# Side-chain changes in an antibody Fv modelled against an esterase

The target was an esterase from Enterobacteriaceae, possibly one domain of the full protein.

Target sequence: MWDSVGKIDNKTWFVAHSLGCVTILRLLAQLTVNEMPAGIILVSGFNETLPIWRQHGLSEMDTFIYPPLEMGQIVNGVKHRYVIGSLNDTIVPTELTLKLSQQLNAPFYALPDSGHFLGDDGINELPLVLQLLI

Starting Fv, numbered sequentially along each chain: VH: EVQLLESGPELVRLGASVKVSCKASGYIFLLFPIYWVKQSHGKSLEWIGYILPVNDFTSYNQKFKGKATLTVDKSSSTAFMHLNSLTSEDSAVYYCARNRSPDFLFLELAYWGQGTSVTVSS VL: DIVMTQAAPSVPVTPGESVSISCRSSKSLVFADGSNLLYWFLQRPGQSPQLLIYRASNRYSGVPDRFSGSGSGTAFTLRISKVEAEDVGVYYCMQSYLLPATFGGGTKLDVK

Predicted starting complex, target first:
């Protein structure tokens, strides 16, 4: 699922999950439009503090979401932008993933029962991701 | 192949400072935090903290605040840990480490440097 | 801080036998998704730690089938079936449920 490449060009795709989504977006926000990848697929992403971080005393995890992202270059420079969420995600509330999709002006695909898209949830592959890459 | 290559052994004087390096390769350095772990001789492991290279933000175990400072050099894909005001209790092997996957919520430390031995002499 | 306890500092074993290593946490490690944020590492003599088991029961890539993890809540077990000479080392559990992440004291597998 994860794509680890040394250099980014206009043929590169990133598939990211959970906290990795905001981290990839933060990398992309530092790029010029000529350096942008072809596409991004963001699964259970968020761009704000999680309720579970507050509940578990994990406020230092906010280091991953600050400073606030400037999405303009990503929206203008990355041609293919997709956001996938799950309606029963207990780690990242679905409304936060929807809100991320709105910030990216990206299609949002909501799956009814995929949890947080962990292998433990019985999901070892995600066919929608493969379909979007084609 | 993900690799973390740490700097060599350090013998330093009491009260001095030392800087341990961790050079990353085989992945996009900016996308993963670098974690630091201490192991005193014959003892268990202690989590020191992490730095996220993309934004330079850090988090420290309270025990190590004021003792350790974490930085990165993005151009060389290298993380650093600076230890100040060294005492004999700082003599240990120091590891850098990285998560298995981009999902940092679980701290699944799959990749480890070889360790840097720091020995503080009186 | 969550205290991780490995009651046995050493476990003797004969090659070909099975062994279990226990770990207990001072608080439940069950996360919101039902997973247990508990990890097992092996540190062979002179080497850095290597990840064996993540989230209590998942084998990391390349880890032999003879290693398995089980348990939930506050009590966890690493089982090694048919121990081999290369399994010598110290086994650590670690929790990531609450920062700072903390490790157990380690259990040395003493292969005779």

All structures and effects on binding described here were computed, reflecting how a model judged the predicted interface, and none was measured.

## Trial 1: heavy Y50S, F57M and S59P with light Y97R

Heavy Tyr50 and Phe57 in CDR-H2 and light Tyr97 in CDR-L3 lost their aromatic rings, while heavy Ser59 became proline. The starting design could not be placed reliably on the target, so their partners were unknown.

The variant scored below the starting design, which remained the parent sequence. Its placement was also uncertain, leaving no contacts to explain the result.

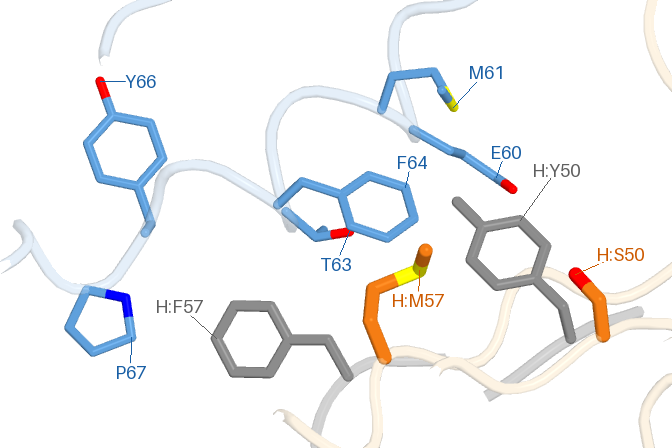
Heavy F57M and Y50S are shown with target Glu60, Met61 and Phe64, with old side chains gray, new ones orange and target residues blue. Dashes in these pictures mark polar contacts in a single prediction; the text counts only contacts that most of the models share.

## Trial 2: heavy S101R

Heavy Ser101, a small CDR-H3 residue with no established partner, became a long, positively charged arginine.

Computed binding went down, and the serine was kept. Bulk or charge may have been unwelcome, but the model offered no dependable arrangement to test either idea.

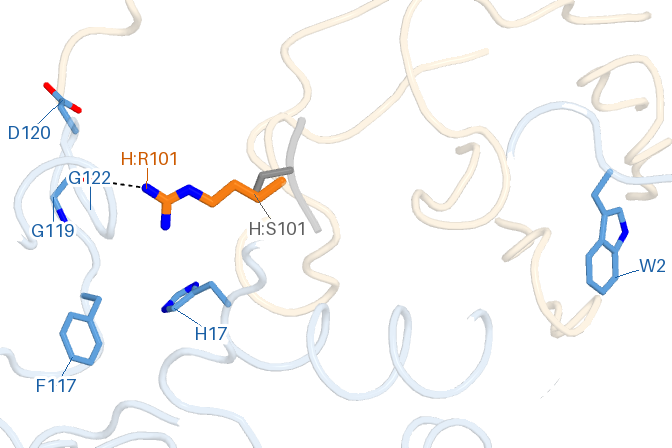
Heavy S101R is shown with target Trp2, His17 and Asp120.

## Trial 3: heavy L30I

Heavy Leu30 in CDR-H1, whose contacts were undetermined, became its isomer isoleucine.

The change was predicted to destabilize the complex and was dropped. The docking stayed unresolved, but since isoleucine branches closer to the backbone at the same size, shape may have mattered.

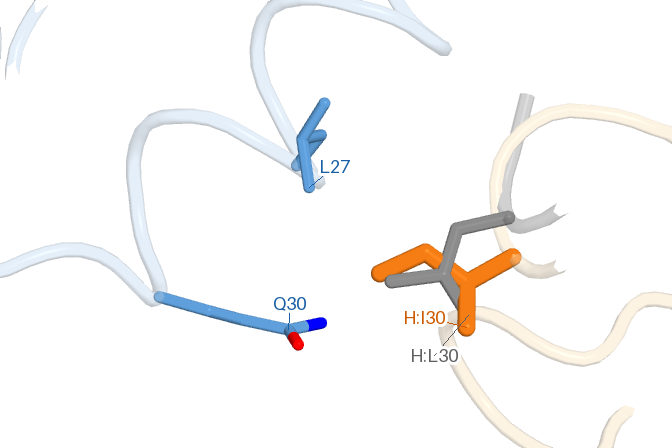
Heavy L30I is shown with target Leu27 and Gln30.

## Trial 4: heavy L30Y and P102R with light Y97F and L98D

Heavy Leu30 became aromatic and heavy Pro102 in CDR-H3 became positive. In CDR-L3, light Tyr97 lost its hydroxyl and light Leu98 became acidic. None had known partners.

This combination was predicted to diminish binding and was discarded. With the complex still ill defined, no single change could be blamed.

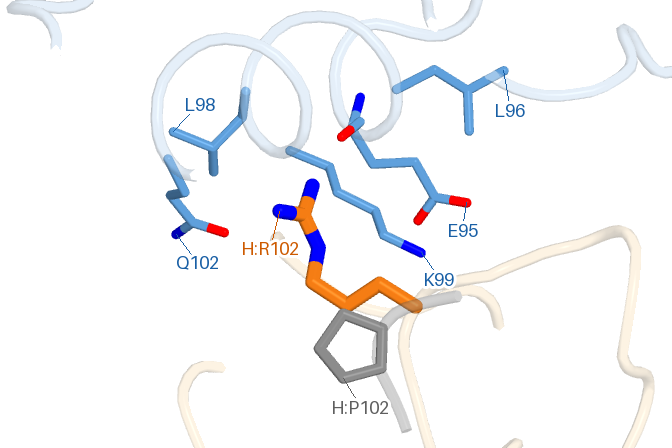
Heavy P102R is shown with target Glu95, Leu98 and Lys99, with the old binder superimposed on the new pose.

## Trial 5: heavy Y50D and V54I with light F31H and S35G

In CDR-H2, heavy Tyr50 became acidic and heavy Val54 grew slightly. In CDR-L1, light Phe31 took a more polar ring and light Ser35 lost its side chain. What they had touched was unclear.

Computed binding fell, so the parent sequence stood. No trustworthy contacts emerged to separate the four effects.

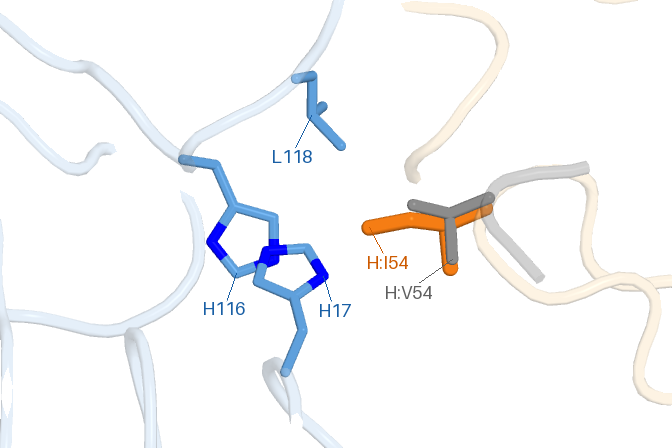
Heavy V54I is shown with target His17, His116 and Leu118, with the old binder superimposed on the new pose.

## Trial 6: heavy Y27L and light D33E

Heavy Tyr27 in CDR-H1 became aliphatic, and light Asp33 in CDR-L1 was lengthened without altering its charge. Neither had an assigned partner.

The pair scored below the parent sequence and was set aside. The model was too uncertain to show why.

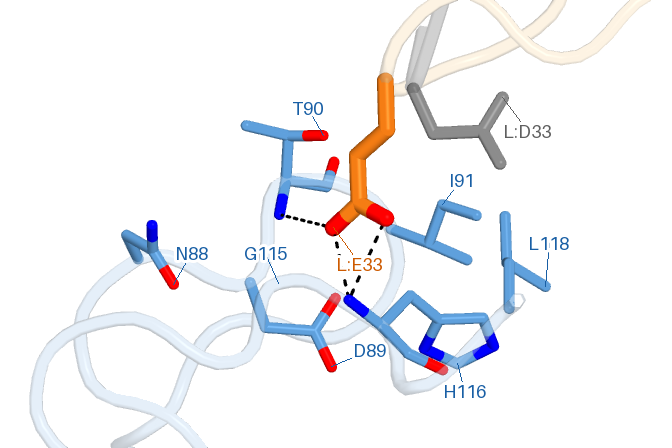
Light D33E is shown with target Thr90, Ile91 and His116.

## Trial 7: heavy P102F and F106L

Within CDR-H3, heavy Pro102 gained an aromatic ring and heavy Phe106 lost one. Their original contacts were unresolved.

Computed binding was essentially unchanged, and the parent sequence was retained. The placement remained doubtful, and the changes could have been individually neutral or mutually offsetting.

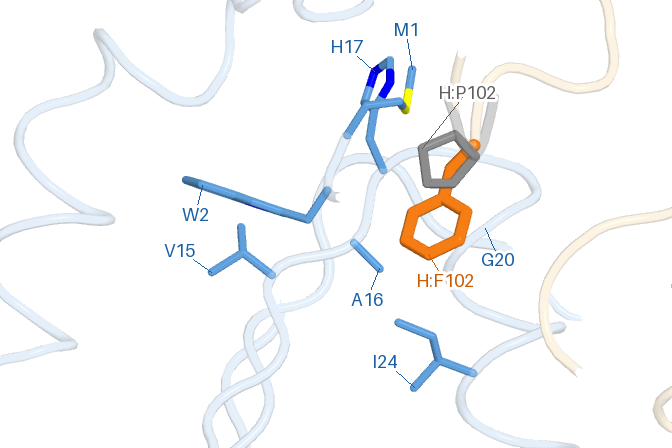
Heavy P102F is shown with target His17, Gly20 and Ile24.

## Trial 8: heavy Y50D

Heavy Tyr50, with no defined partner, was replaced by aspartate, this time alone.

The change was predicted to diminish binding and was rejected. Contacts could not be assigned, but all three variants lacking this tyrosine had now fared worse, suggesting a role for its large ring.

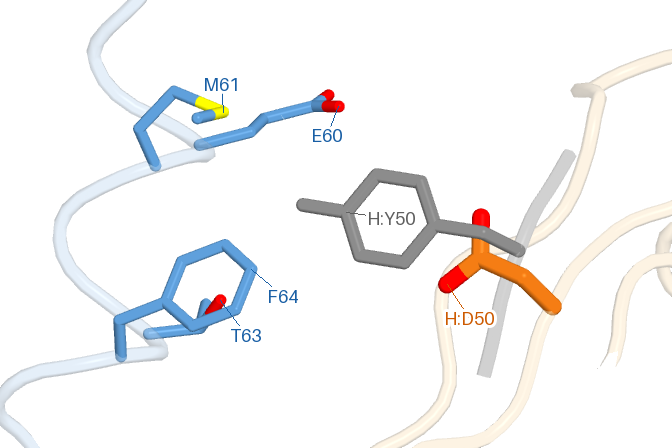
Heavy Y50D is shown with target Glu60, Met61 and Phe64.

## Trial 9: heavy I28V

Heavy Ile28 in CDR-H1, whose neighbors on the target were uncertain, was shortened by one carbon to valine.

The variant scored below the parent sequence, so isoleucine stayed. Reduced hydrophobic reach was a possible cause, though no reliable structure supported it.

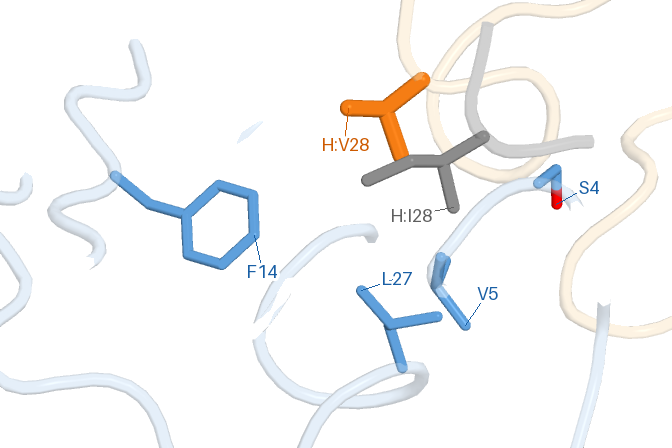
Heavy I28V is shown with target Val5, Phe14 and Leu27.

## Trial 10: heavy I28W, L31P, V54P and S101A

Heavy Ile28 became bulky tryptophan, heavy Leu31 in CDR-H1 and Val54 became prolines, and heavy Ser101 lost its hydroxyl. None had settled contacts.

The set was predicted to destabilize the complex and was not kept. Proline restricts the backbone and might have distorted the loops, but the uncertain model could not single out a cause.

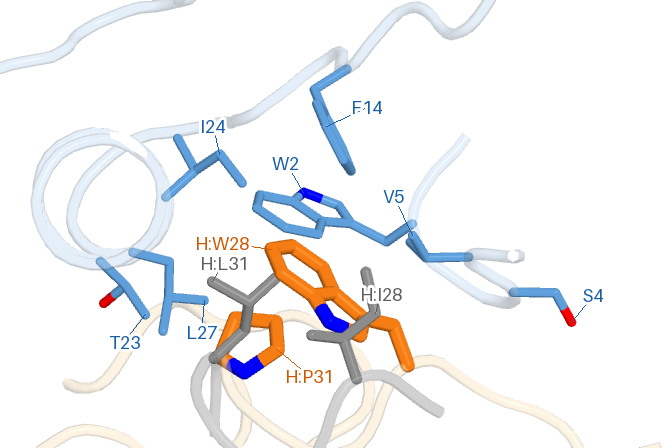
Heavy I28W and L31P are shown with target Trp2, Phe14, Thr23 and Leu27.

## Trial 11: heavy S101T and light R55N

Heavy Ser101 gained a methyl group, and light Arg55 in CDR-L2 became shorter and neutral. Their partners were undetermined.

Computed binding dropped, and both changes were abandoned. No firm contacts explained this, although larger and smaller replacements for heavy Ser101 had now all appeared in poorer variants.

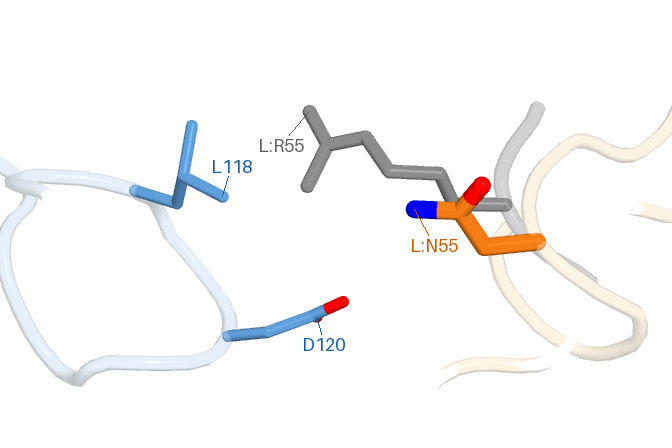
Light R55N is shown with target Leu118 and Asp120.

## Trial 12: light A32Y and D33N

In CDR-L1, light Ala32 became a much larger tyrosine and light Asp33 lost its charge. Neither had known contacts.

The pair was predicted to diminish binding, leaving the parent sequence in place. The docking was too doubtful to distinguish crowding from loss of charge.

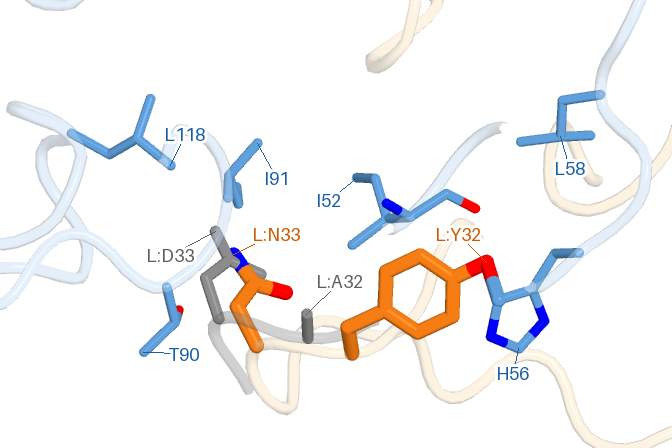
Light A32Y and D33N are shown with target Ile52, His56 and Ile91.

## Trial 13: heavy F32Y and N55M

Heavy Phe32 in CDR-H1 gained a hydroxyl, and polar heavy Asn55 in CDR-H2 became a flexible, nonpolar methionine. Their original partners were unresolved.

The pair was predicted to stabilize the complex, and this variant became the parent sequence. Its contacts could now be read: heavy Met55 lay against target Arg26 and Phe64, while heavy Tyr32 made no consistent contact. A nonpolar side chain plausibly suited the phenylalanine ring and the arginine's hydrocarbon stem, but the tyrosine could have helped indirectly, and neither change was tested alone.

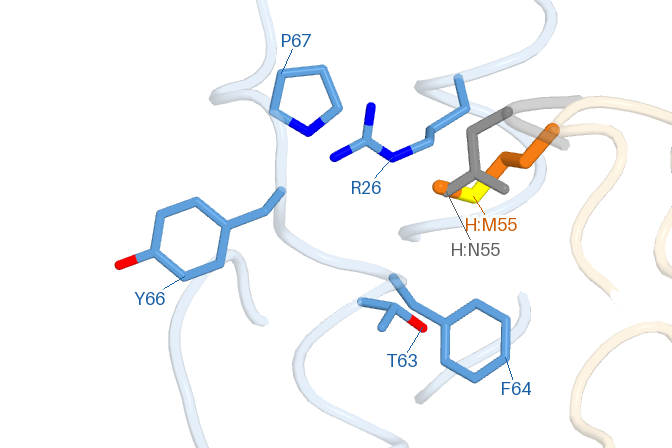
Heavy N55M is shown with target Arg26, Thr63 and Phe64.

## Trial 14: heavy P102I

Heavy Pro102, which only grazed target Leu19, Gly20 and Thr23, became isoleucine.

Computed binding went up, and the change was carried forward. Heavy Ile102 nestled against target Gly20 and Ile24, one helical turn apart. Glycine leaves a hollow on a helix, which a branched hydrophobic side chain probably filled better than proline. Arginine and phenylalanine had brought no gain here, consistent with an aliphatic preference, though both were tried alongside other changes in an earlier parent sequence.

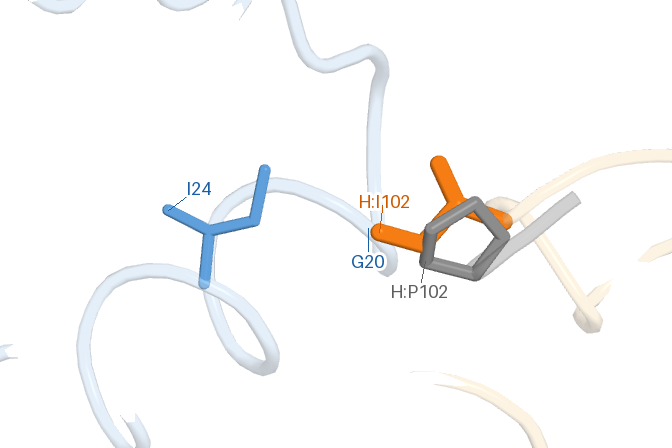
Heavy P102I is shown with target Gly20 and Ile24.

## Trial 15: heavy I28D and L30I with light F31L and L98W

Heavy Ile28, resting on target Phe14, became aspartate, and heavy Leu30, against target Trp2 and Leu27, became isoleucine. Light Phe31, which met target Ile52, His56 and Ile91, became leucine. Light Leu98, against target His56, became tryptophan.

The variant scored far below the parent sequence and was discarded. It could no longer be placed reliably. Two largely hydrophobic patches had probably been disturbed at once, one by added charge and altered branching, the other by exchanges of size. Heavy L30I and I28V had each been unfavorable alone, supporting the first patch's sensitivity, but the blame here could not be divided.

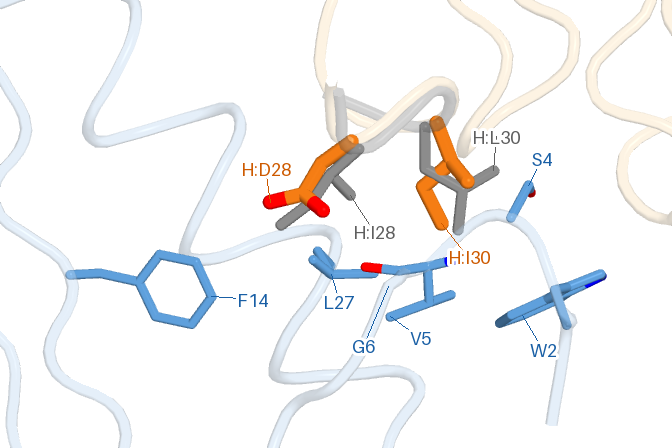
Heavy I28D and L30I are shown with target Trp2, Phe14 and Leu27, with the variant superimposed on the earlier design's pose.

## Trial 16: heavy P33A, M55A and L107T with light S35N

Heavy Met55, against target Arg26 and Phe64, was trimmed to alanine. Heavy Pro33 in CDR-H1 became alanine, heavy Leu107 in CDR-H3 became threonine, and light Ser35 became asparagine; these three had no persistent target contacts.

The combination was predicted to boost binding and became the parent sequence. Heavy Ala55 still touched target Phe64, so methionine's length was apparently dispensable, and the other new residues remained out of steady contact.

The wider differences lay in CDR-H3. Heavy Arg100 gained a salt bridge with target Asp121, and heavy Ile102 a backbone hydrogen bond with target Thr23. Heavy Asp103 exchanged its hydrogen bond with target His17 for packing against target Leu19, while heavy Phe106 left target His116 and Leu118. The loop had probably reseated more favorably, though no single change could be credited.

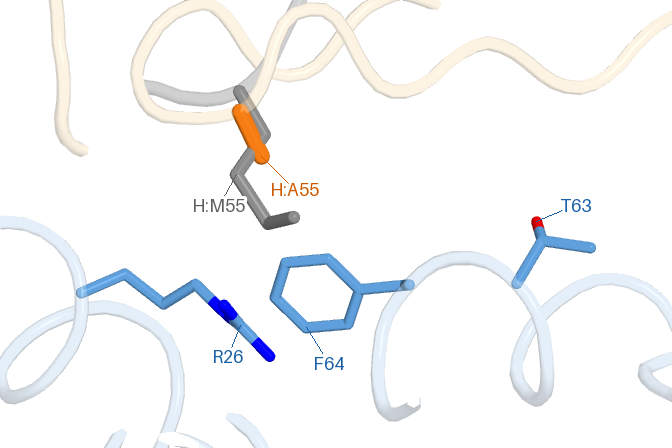
Heavy M55A is shown with target Arg26, Thr63 and Phe64.

## Trial 17: heavy Y50M and light R55F

Heavy Tyr50, which brushed target Met61, became methionine. Light Arg55, in marginal contact with target Leu118 and Gly119, became phenylalanine.

Computed binding went down, and neither change was kept. Neither new residue held a target contact. The salt bridge from heavy Arg100 to target Asp121 disappeared, as did the backbone hydrogen bond between heavy Ile102 and target Thr23 and the packing of heavy Leu105 on target Leu19. One or both original residues may have supported CDR-H3, which would fit the poorer results of every variant that replaced either.

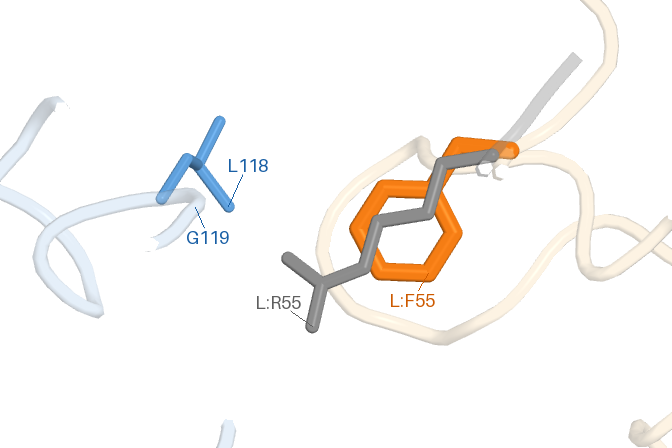
Light R55F is shown with target Leu118 and Gly119.

## The final design

The best design came from trial 16 and carried heavy F32Y, P33A, N55A, P102I and L107T with light S35N. It scored far above the start, although its predicted interface was only moderately certain.

Final sequence: VH: EVQLLESGPELVRLGASVKVSCKASGYIFLLYAIYWVKQSHGKSLEWIGYILPVADFTSYNQKFKGKATLTVDKSSSTAFMHLNSLTSEDSAVYYCARNRSIDFLFTELAYWGQGTSVTVSS VL: DIVMTQAAPSVPVTPGESVSISCRSSKSLVFADGNNLLYWFLQRPGQSPQLLIYRASNRYSGVPDRFSGSGSGTAFTLRISKVEAEDVGVYYCMQSYLLPATFGGGTKLDVK

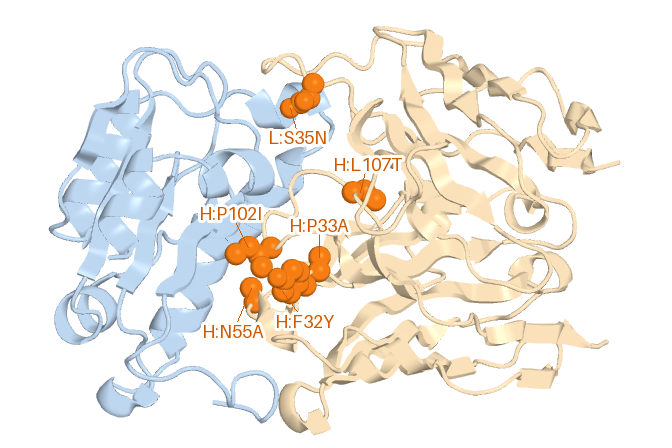
The whole final complex is shown with the target pale blue, the binder pale orange and side chains differing from the start as orange spheres.

## What the predictions favor against this esterase

The predictions favored hydrophobic coverage of the target's helical surface. Heavy Ile102, the only gain isolated to one change, fitted against target Gly20 and Ile24. Heavy Leu31, Leu52 and Val54 together covered target Thr23, Ile24, Arg26 and Leu27, while heavy Phe104 and Leu105 met target Leu19. Target Phe64 was surrounded by heavy Leu52, Ala55, Phe57 and Phe104, with a small nonpolar residue sufficient at heavy position 55.

On one flank, aliphatic heavy Ile28 and Leu30 suited target Phe14, Trp2 and Leu27. On the other, aromatic light Phe31 and Tyr97 met target His56, and light Leu99 met target Leu58. Polar anchors completed the modelled interface: heavy Arg100 and light Tyr54 with target Asp121, heavy Ser59 with target Glu60, and backbone hydrogen bonds joining heavy Val54 to target Gln30 and heavy Ile102 to target Thr23.

The predictions argued against even conservative changes at heavy Ile28 and Leu30, an acid at heavy position 50, and arginine at heavy position 101. Less directly, they favored keeping light Phe31, Asp33 and Arg55. Sparse contact did not make a position free to change, since residues such as heavy Tyr50 may have held CDR-H3 in place.